Biochemist: This site mixes exposed hydrophobic side chains with charges of both signs, on helices and an adjoining loop. How does a nanobody cover the greasy parts while satisfying the charged ones?

The target is a HepT-like ribonuclease domain-containing protein: MRGGDPGLYIELMAKAARDAIIFVEGLSDQDFLIDEKTQHAVSMCLIVIGENAKRLFAVAPDAMRGHDDIPWISMARMRDRIAHGYEDLHMGVIWKTVRDDLPPLVKALETMLLSYPDPESSTHDRA

The starting nanobody is: EVQLVESGGGLVQTGGSLRLSCTASGSNIRFYIMGWYRQVPGTQYELVAGITESGTINYEDSVKGRFTISRDNAKNTLYLQMNSLKPEDTGMYYCAGKFYNSRNFSWGQGTQVTVSS

This is the structural model for those sequences.
Amino acid sequence: MRGGDPGLYIELMAKAARDAIIFVEGLSDQDFLIDEKTQHAVSMCLIVIGENAKRLFAVAPDAMRGHDDIPWISMARMRDRIAHGYEDLHMGVIWKTVRDDLPPLVKALETMLLSYPDPESSTHDRA
Amino acid sequence: EVQLVESGGGLVQTGGSLRLSCTASGSNIRFYIMGWYRQVPGTQYELVAGITESGTINYEDSVKGRFTISRDNAKNTLYLQMNSLKPEDTGMYYCAGKFYNSRNFSWGQGTQVTVSS
């Protein structure tokens, strides 16, 4: 299959989602709305999530069936909104995405990653 | 690098129990996700039970209520308690997982479980 390792894409999404959650820890919504540095950091995390969702669809669309609890289309659309219309995007939408949508997404992606354990020969180690 | 060693397999009658263990060894071990997998002859591995860093547990439908996954972080050991065993549970059982010090899944060598009628 060209272009990809589905497990890698899933892992990158999970890491970006965890990072975004960490970046907003301790903030109120009002704190976030005036914190331009954190807004940019979280927005980049959302771009990474959506881009890897697109990559996963391109290389393993069958892997995404059976995981309808993961909002694949919404993540790809959020990436597009950030990449192509950031100046029109209300930061309250980003805040709600990070606070409400990312925690269950992390759990779902970690569970999905369990389904992609590339078998290794007995000689594969990282020494 | 993390090495995984399974034990606890064997021959058991239908309705019996086995407890599989998987011990991780190596430097800088930090659990992220781990699972038990079994190989259906001539096919791909299937996830039997998995546990994530956050403690989320997943079971394959056919084993729910009969199998219990757990871990002991002090011993770097993952367990699979298998109760009410059925002949269709027969197979080679593997421990596999991702650790923070590894990019790829690490796999054990497997332990045979055979359930006789």

Structural biologist: Every structure and outcome here is computed, so treat each as an educated guess that no measurement backs. Numbering runs sequentially along each chain, without an antibody scheme, and all swaps are in the binder.

Biochemist: Take F105I in CDR3, where the phenylalanine rests against target L113 and P117.

Structural biologist: The modelled interface deteriorates sharply, and no reliable pose emerges. Isoleucine probably lacks the broad face needed to cover that patch.

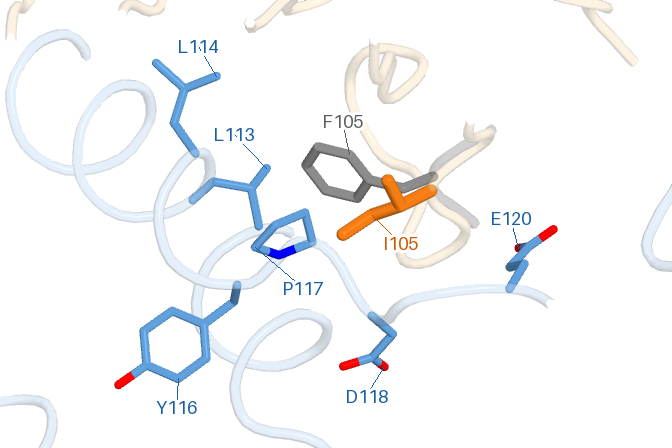
F105I overlaid on the earlier pose near target L113, P117 and D118, with the old side chain gray, the new orange and the target blue. Here and below, any dashes link polar atoms that lie close in one sampled model; the text counts only contacts that most of the models share.

Biochemist: What about N58K+R103H+N104R? N58 in CDR2 lies against target T111; in CDR3, R103 grazes target L8 and E11, and N104 grazes target E120.

Structural biologist: This mutant is predicted to bind more tightly and becomes the parent sequence. K58 keeps the old contact and hydrogen-bonds to target S115, while H103 finds no steady partner. R104 forms a salt bridge with target D118, which binder F105 now also engages. Positive charge plausibly suits this acidic loop, though no swap is isolated.

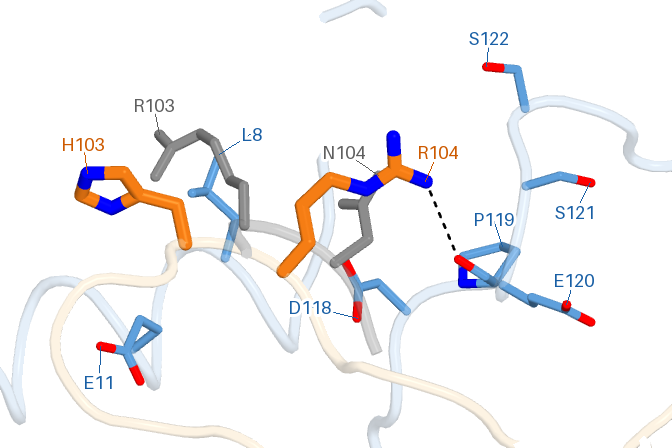
N104R and R103H near target L8, E11, D118 and E120.

Biochemist: And T52S+K98N+H103G? T52 in CDR2 touches target E110, K98 in CDR3 touches target E11, and H103 has no regular contact.

Structural biologist: It is expected to be a weaker binder. S52 keeps its contact, N98 hydrogen-bonds to target E11 and G103 only skims the surface. But the pose shifts, binder F105 and W107 lose contacts with target D118, and binder E53 approaches the like-charged target E110. The blame could be shared.

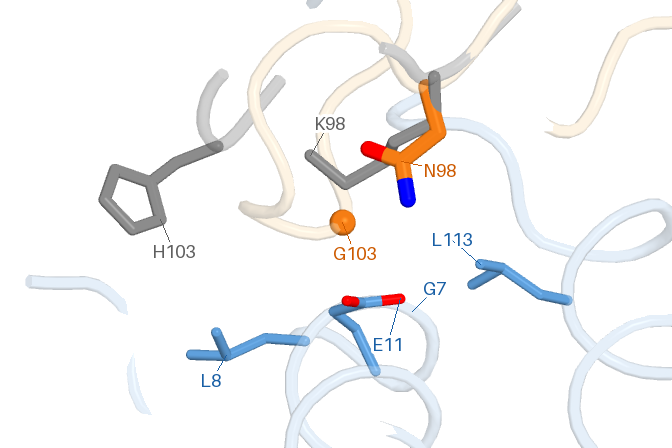
H103G and K98N near target G7, L8, E11 and L113, with the old binder overlaid on the new pose.

Biochemist: G50 in CDR2 just brushes target L114. What does G50F do?

Structural biologist: It is predicted to be very harmful, leaving no dependable pose. There is probably no room for a ring.

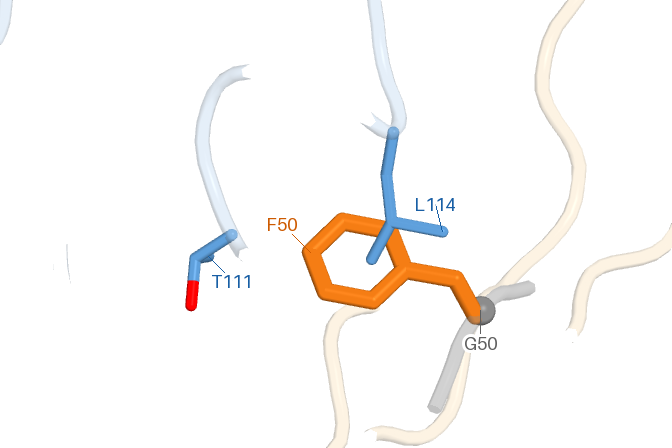
G50F overlaid on the earlier pose beside target T111 and L114.

Biochemist: Consider Y32F+Y100F+F105L. Y32 in CDR1 hydrogen-bonds to target E11 and touches target E110, Y100 in CDR3 grazes target R18, and F105 meets target P117 and D118.

Structural biologist: Binding is predicted to be far weaker, with no convincing placement. Losing the ring at 105 echoes F105I, but removing Y32's hydroxyl may also matter.

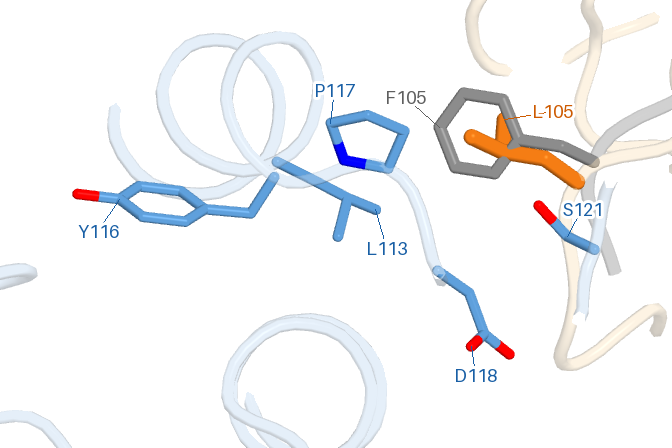
F105L beside target L113, P117 and D118.

Biochemist: I33 in CDR1 sits against target E110, L113 and L114. How does I33K fare?

Structural biologist: The modelled interface deteriorates. K33 makes a salt bridge with target E110 but loses target L114, and the shifted pose costs contacts with target D118 and E120. The charge pair apparently cannot replace hydrophobic packing.

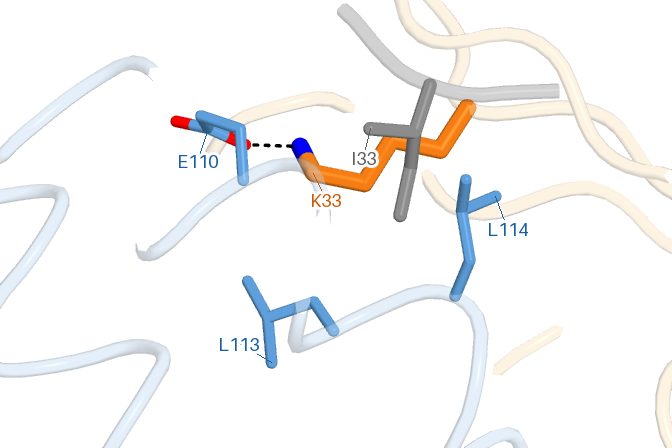
I33K beside target E110, L113 and L114.

Biochemist: What of I33R+G50F+T52K, at the positions facing target E110, L113 and L114?

Structural biologist: That is expected to be a much weaker binder, without a credible pose. G50F alone has the same effect, so we learn little about the other swaps.

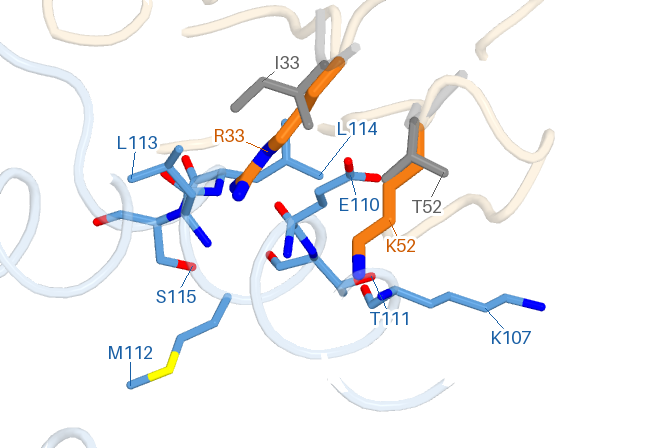
I33R and T52K overlaid on the earlier pose near target E110, T111, L113 and L114.

Biochemist: Now M34L+T56S+Y100F. M34 in CDR1 grazes target L114, T56 in CDR2 grazes target K107 and T111, and Y100 grazes target R18.

Structural biologist: The combination is predicted to be harmless, with no gain, so the parent sequence stays. L34 and S56 remain marginal, F100 has no steady contact, and a little contact with the target's loop is lost. Y100F thus seems an unlikely culprit in its earlier mutant.

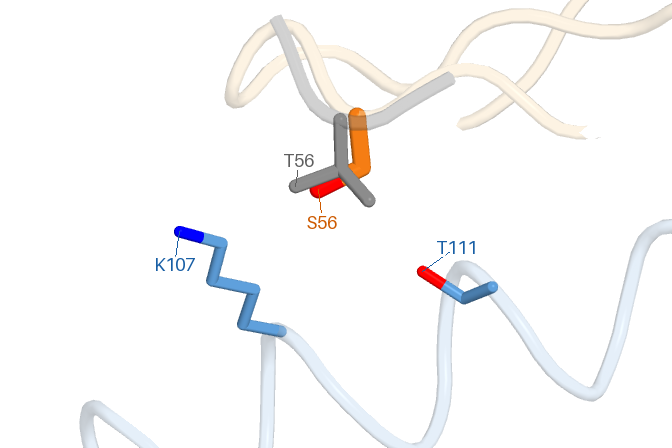
T56S near target K107 and T111.

Biochemist: What happens with G50L, again at the glycine skimming target L114?

Structural biologist: The modelled interface deteriorates severely, and no trustworthy pose is found. Leucine, like phenylalanine, presumably crowds a gap that glycine leaves open.

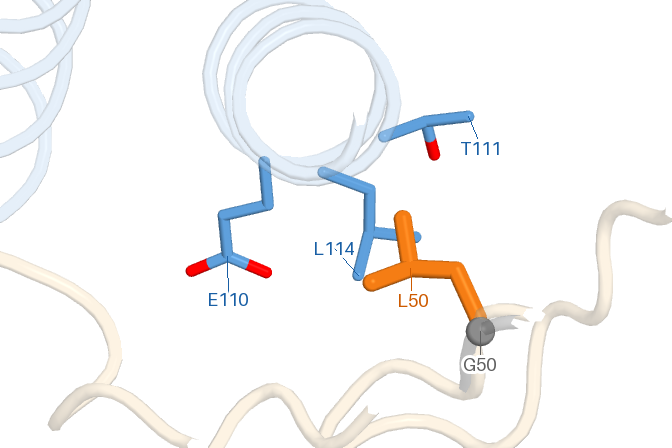
G50L overlaid on the earlier pose near target E110, T111 and L114.

Biochemist: Its CDR2 neighbour I51 hardly reaches target L114. And I51V?

Structural biologist: Predicted binding is essentially unchanged, and the swap isn't kept. Valine is equally peripheral, so the missing carbon probably matters little.

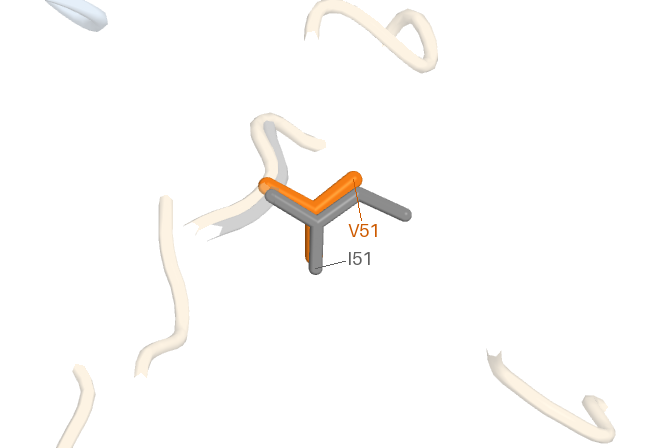
I51V, with no target residue close enough to be drawn.

Biochemist: How about T52K alone, where threonine leans on target E110?

Structural biologist: It is predicted to bind far more weakly, with no settled pose. Despite the opposite charges, lysine may be too long for this spot.

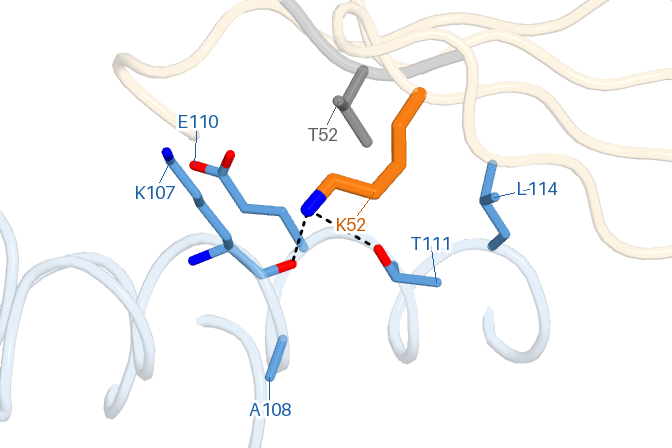
T52K overlaid on the earlier pose near target K107, E110, T111 and L114.

Biochemist: Then F105W. The parent's F105 lies on target P117 and D118, with a backbone hydrogen bond to the latter.

Structural biologist: The modelled interface improves, and this becomes the parent sequence. W105 loses that hydrogen bond but spans target L113, P117 and D118. Binder Y45 picks up target P119, while binder W107 releases target E120. A broad aromatic face seems to suit this patch, consistent with the isoleucine and leucine results.

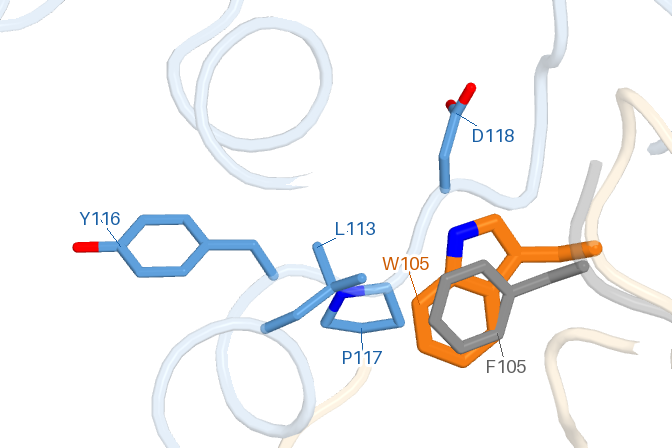
F105W beside target L113, Y116, P117 and D118.

Biochemist: What about I33L+T56D+S102A? I33 contacts target E110, L113 and L114, T56 brushes target T111, and S102 in CDR3 has no steady partner.

Structural biologist: The mutant is expected to be a stronger binder and is the new parent sequence. L33 keeps isoleucine's contacts, D56 forms a salt bridge with target K107, and A102 stays clear. Binder Y32 hydrogen-bonds to target E110 and W105's backbone to target D118, though Y45 leaves target P119. Adding a charge pair while preserving packing may help, but the credit can't be divided.

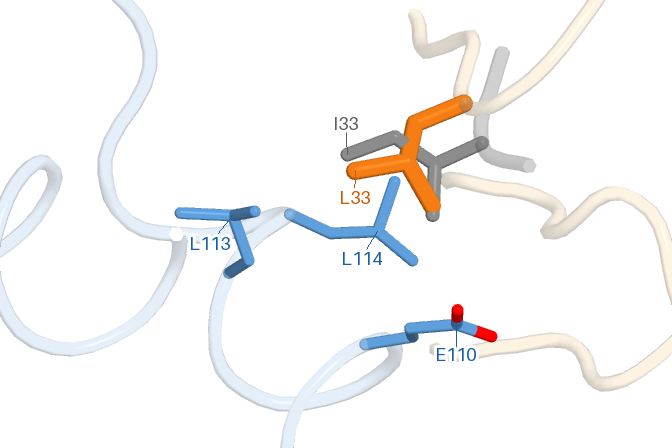
I33L beside target E110, L113 and L114.

Biochemist: And D56L+N101G+H103K? D56 pairs with target K107, while neither CDR3 residue makes steady contact.

Structural biologist: The modelled interface holds level, so the parent sequence stands. L56 rests against target K107, G101 remains free and K103 grazes target D118. Packing against the lysine may substitute for the salt bridge.

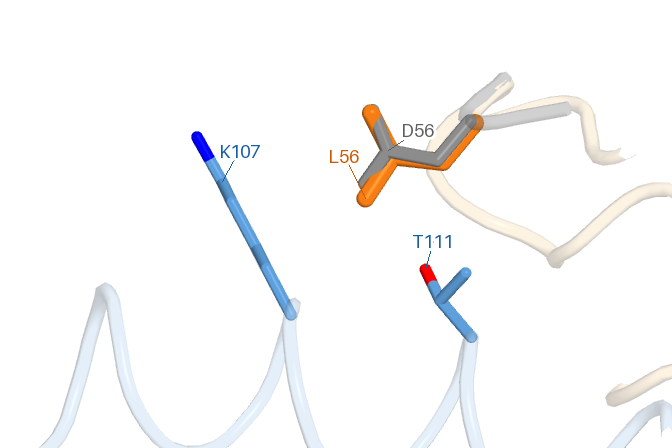
D56L beside target K107 and T111.

Biochemist: What of D56A+F99N+H103G? Again D56 pairs with target K107, and neither F99 nor H103 in CDR3 has a regular partner.

Structural biologist: Together they are predicted to be harmful. A56 only brushes target T111, N99 has no steady contact and G103 grazes target E11. Binder Y32 loses target E110, which binder E53 now approaches, and W105 loses its hydrogen bond. Alanine may be too short to engage target K107, though the CDR3 swaps could also be responsible.

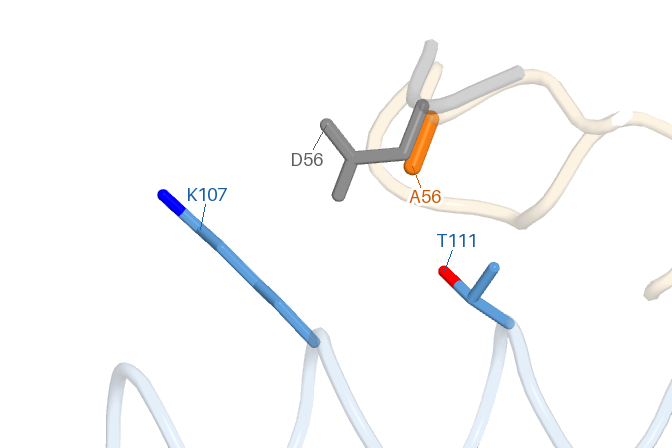
D56A near target K107 and T111.

Biochemist: Which design comes out best overall?

Structural biologist: The one carrying I33L+T56D+N58K+S102A+R103H+N104R+F105W. It is predicted to bind far more tightly than the start, with moderate confidence in the interface.

Its sequence is: EVQLVESGGGLVQTGGSLRLSCTASGSNIRFYLMGWYRQVPGTQYELVAGITESGDIKYEDSVKGRFTISRDNAKNTLYLQMNSLKPEDTGMYYCAGKFYNAHRWSWGQGTQVTVSS

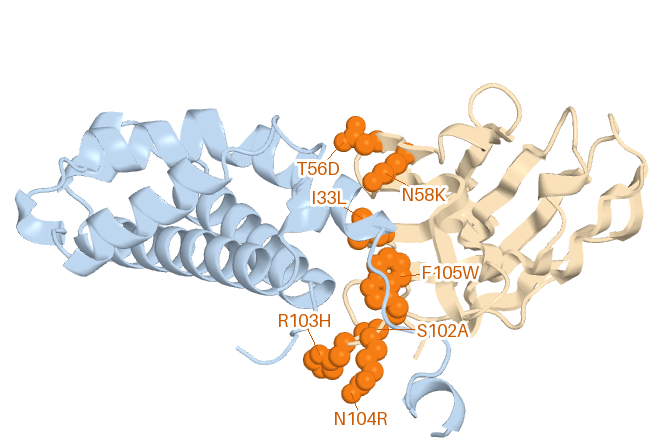
The final complex, with the target pale blue, the binder pale orange and side chains that differ from the start as orange spheres.

Biochemist: So what does this target want from a binder?

Structural biologist: The predictions favor hydrophobic cover for target L113 and L114, supplied by binder L33 with framework L47 alongside. They favor aromatics around target P117: a large ring at binder 105, plus framework Y37 and W107.

Around that core, they favor complementary polar partners: binder Y32 for target E110, K98 for target E11, K58 for target S115, and D56, or perhaps leucine, for target K107. These rest on combined swaps, so they are less certain, and R104's salt bridge does not persist in the final model.

Keep glycine at binder 50 and a compact residue such as threonine at 52. Avoid aliphatic replacements at 105, and avoid long, positive side chains at 33 or 52, even with target E110 so close.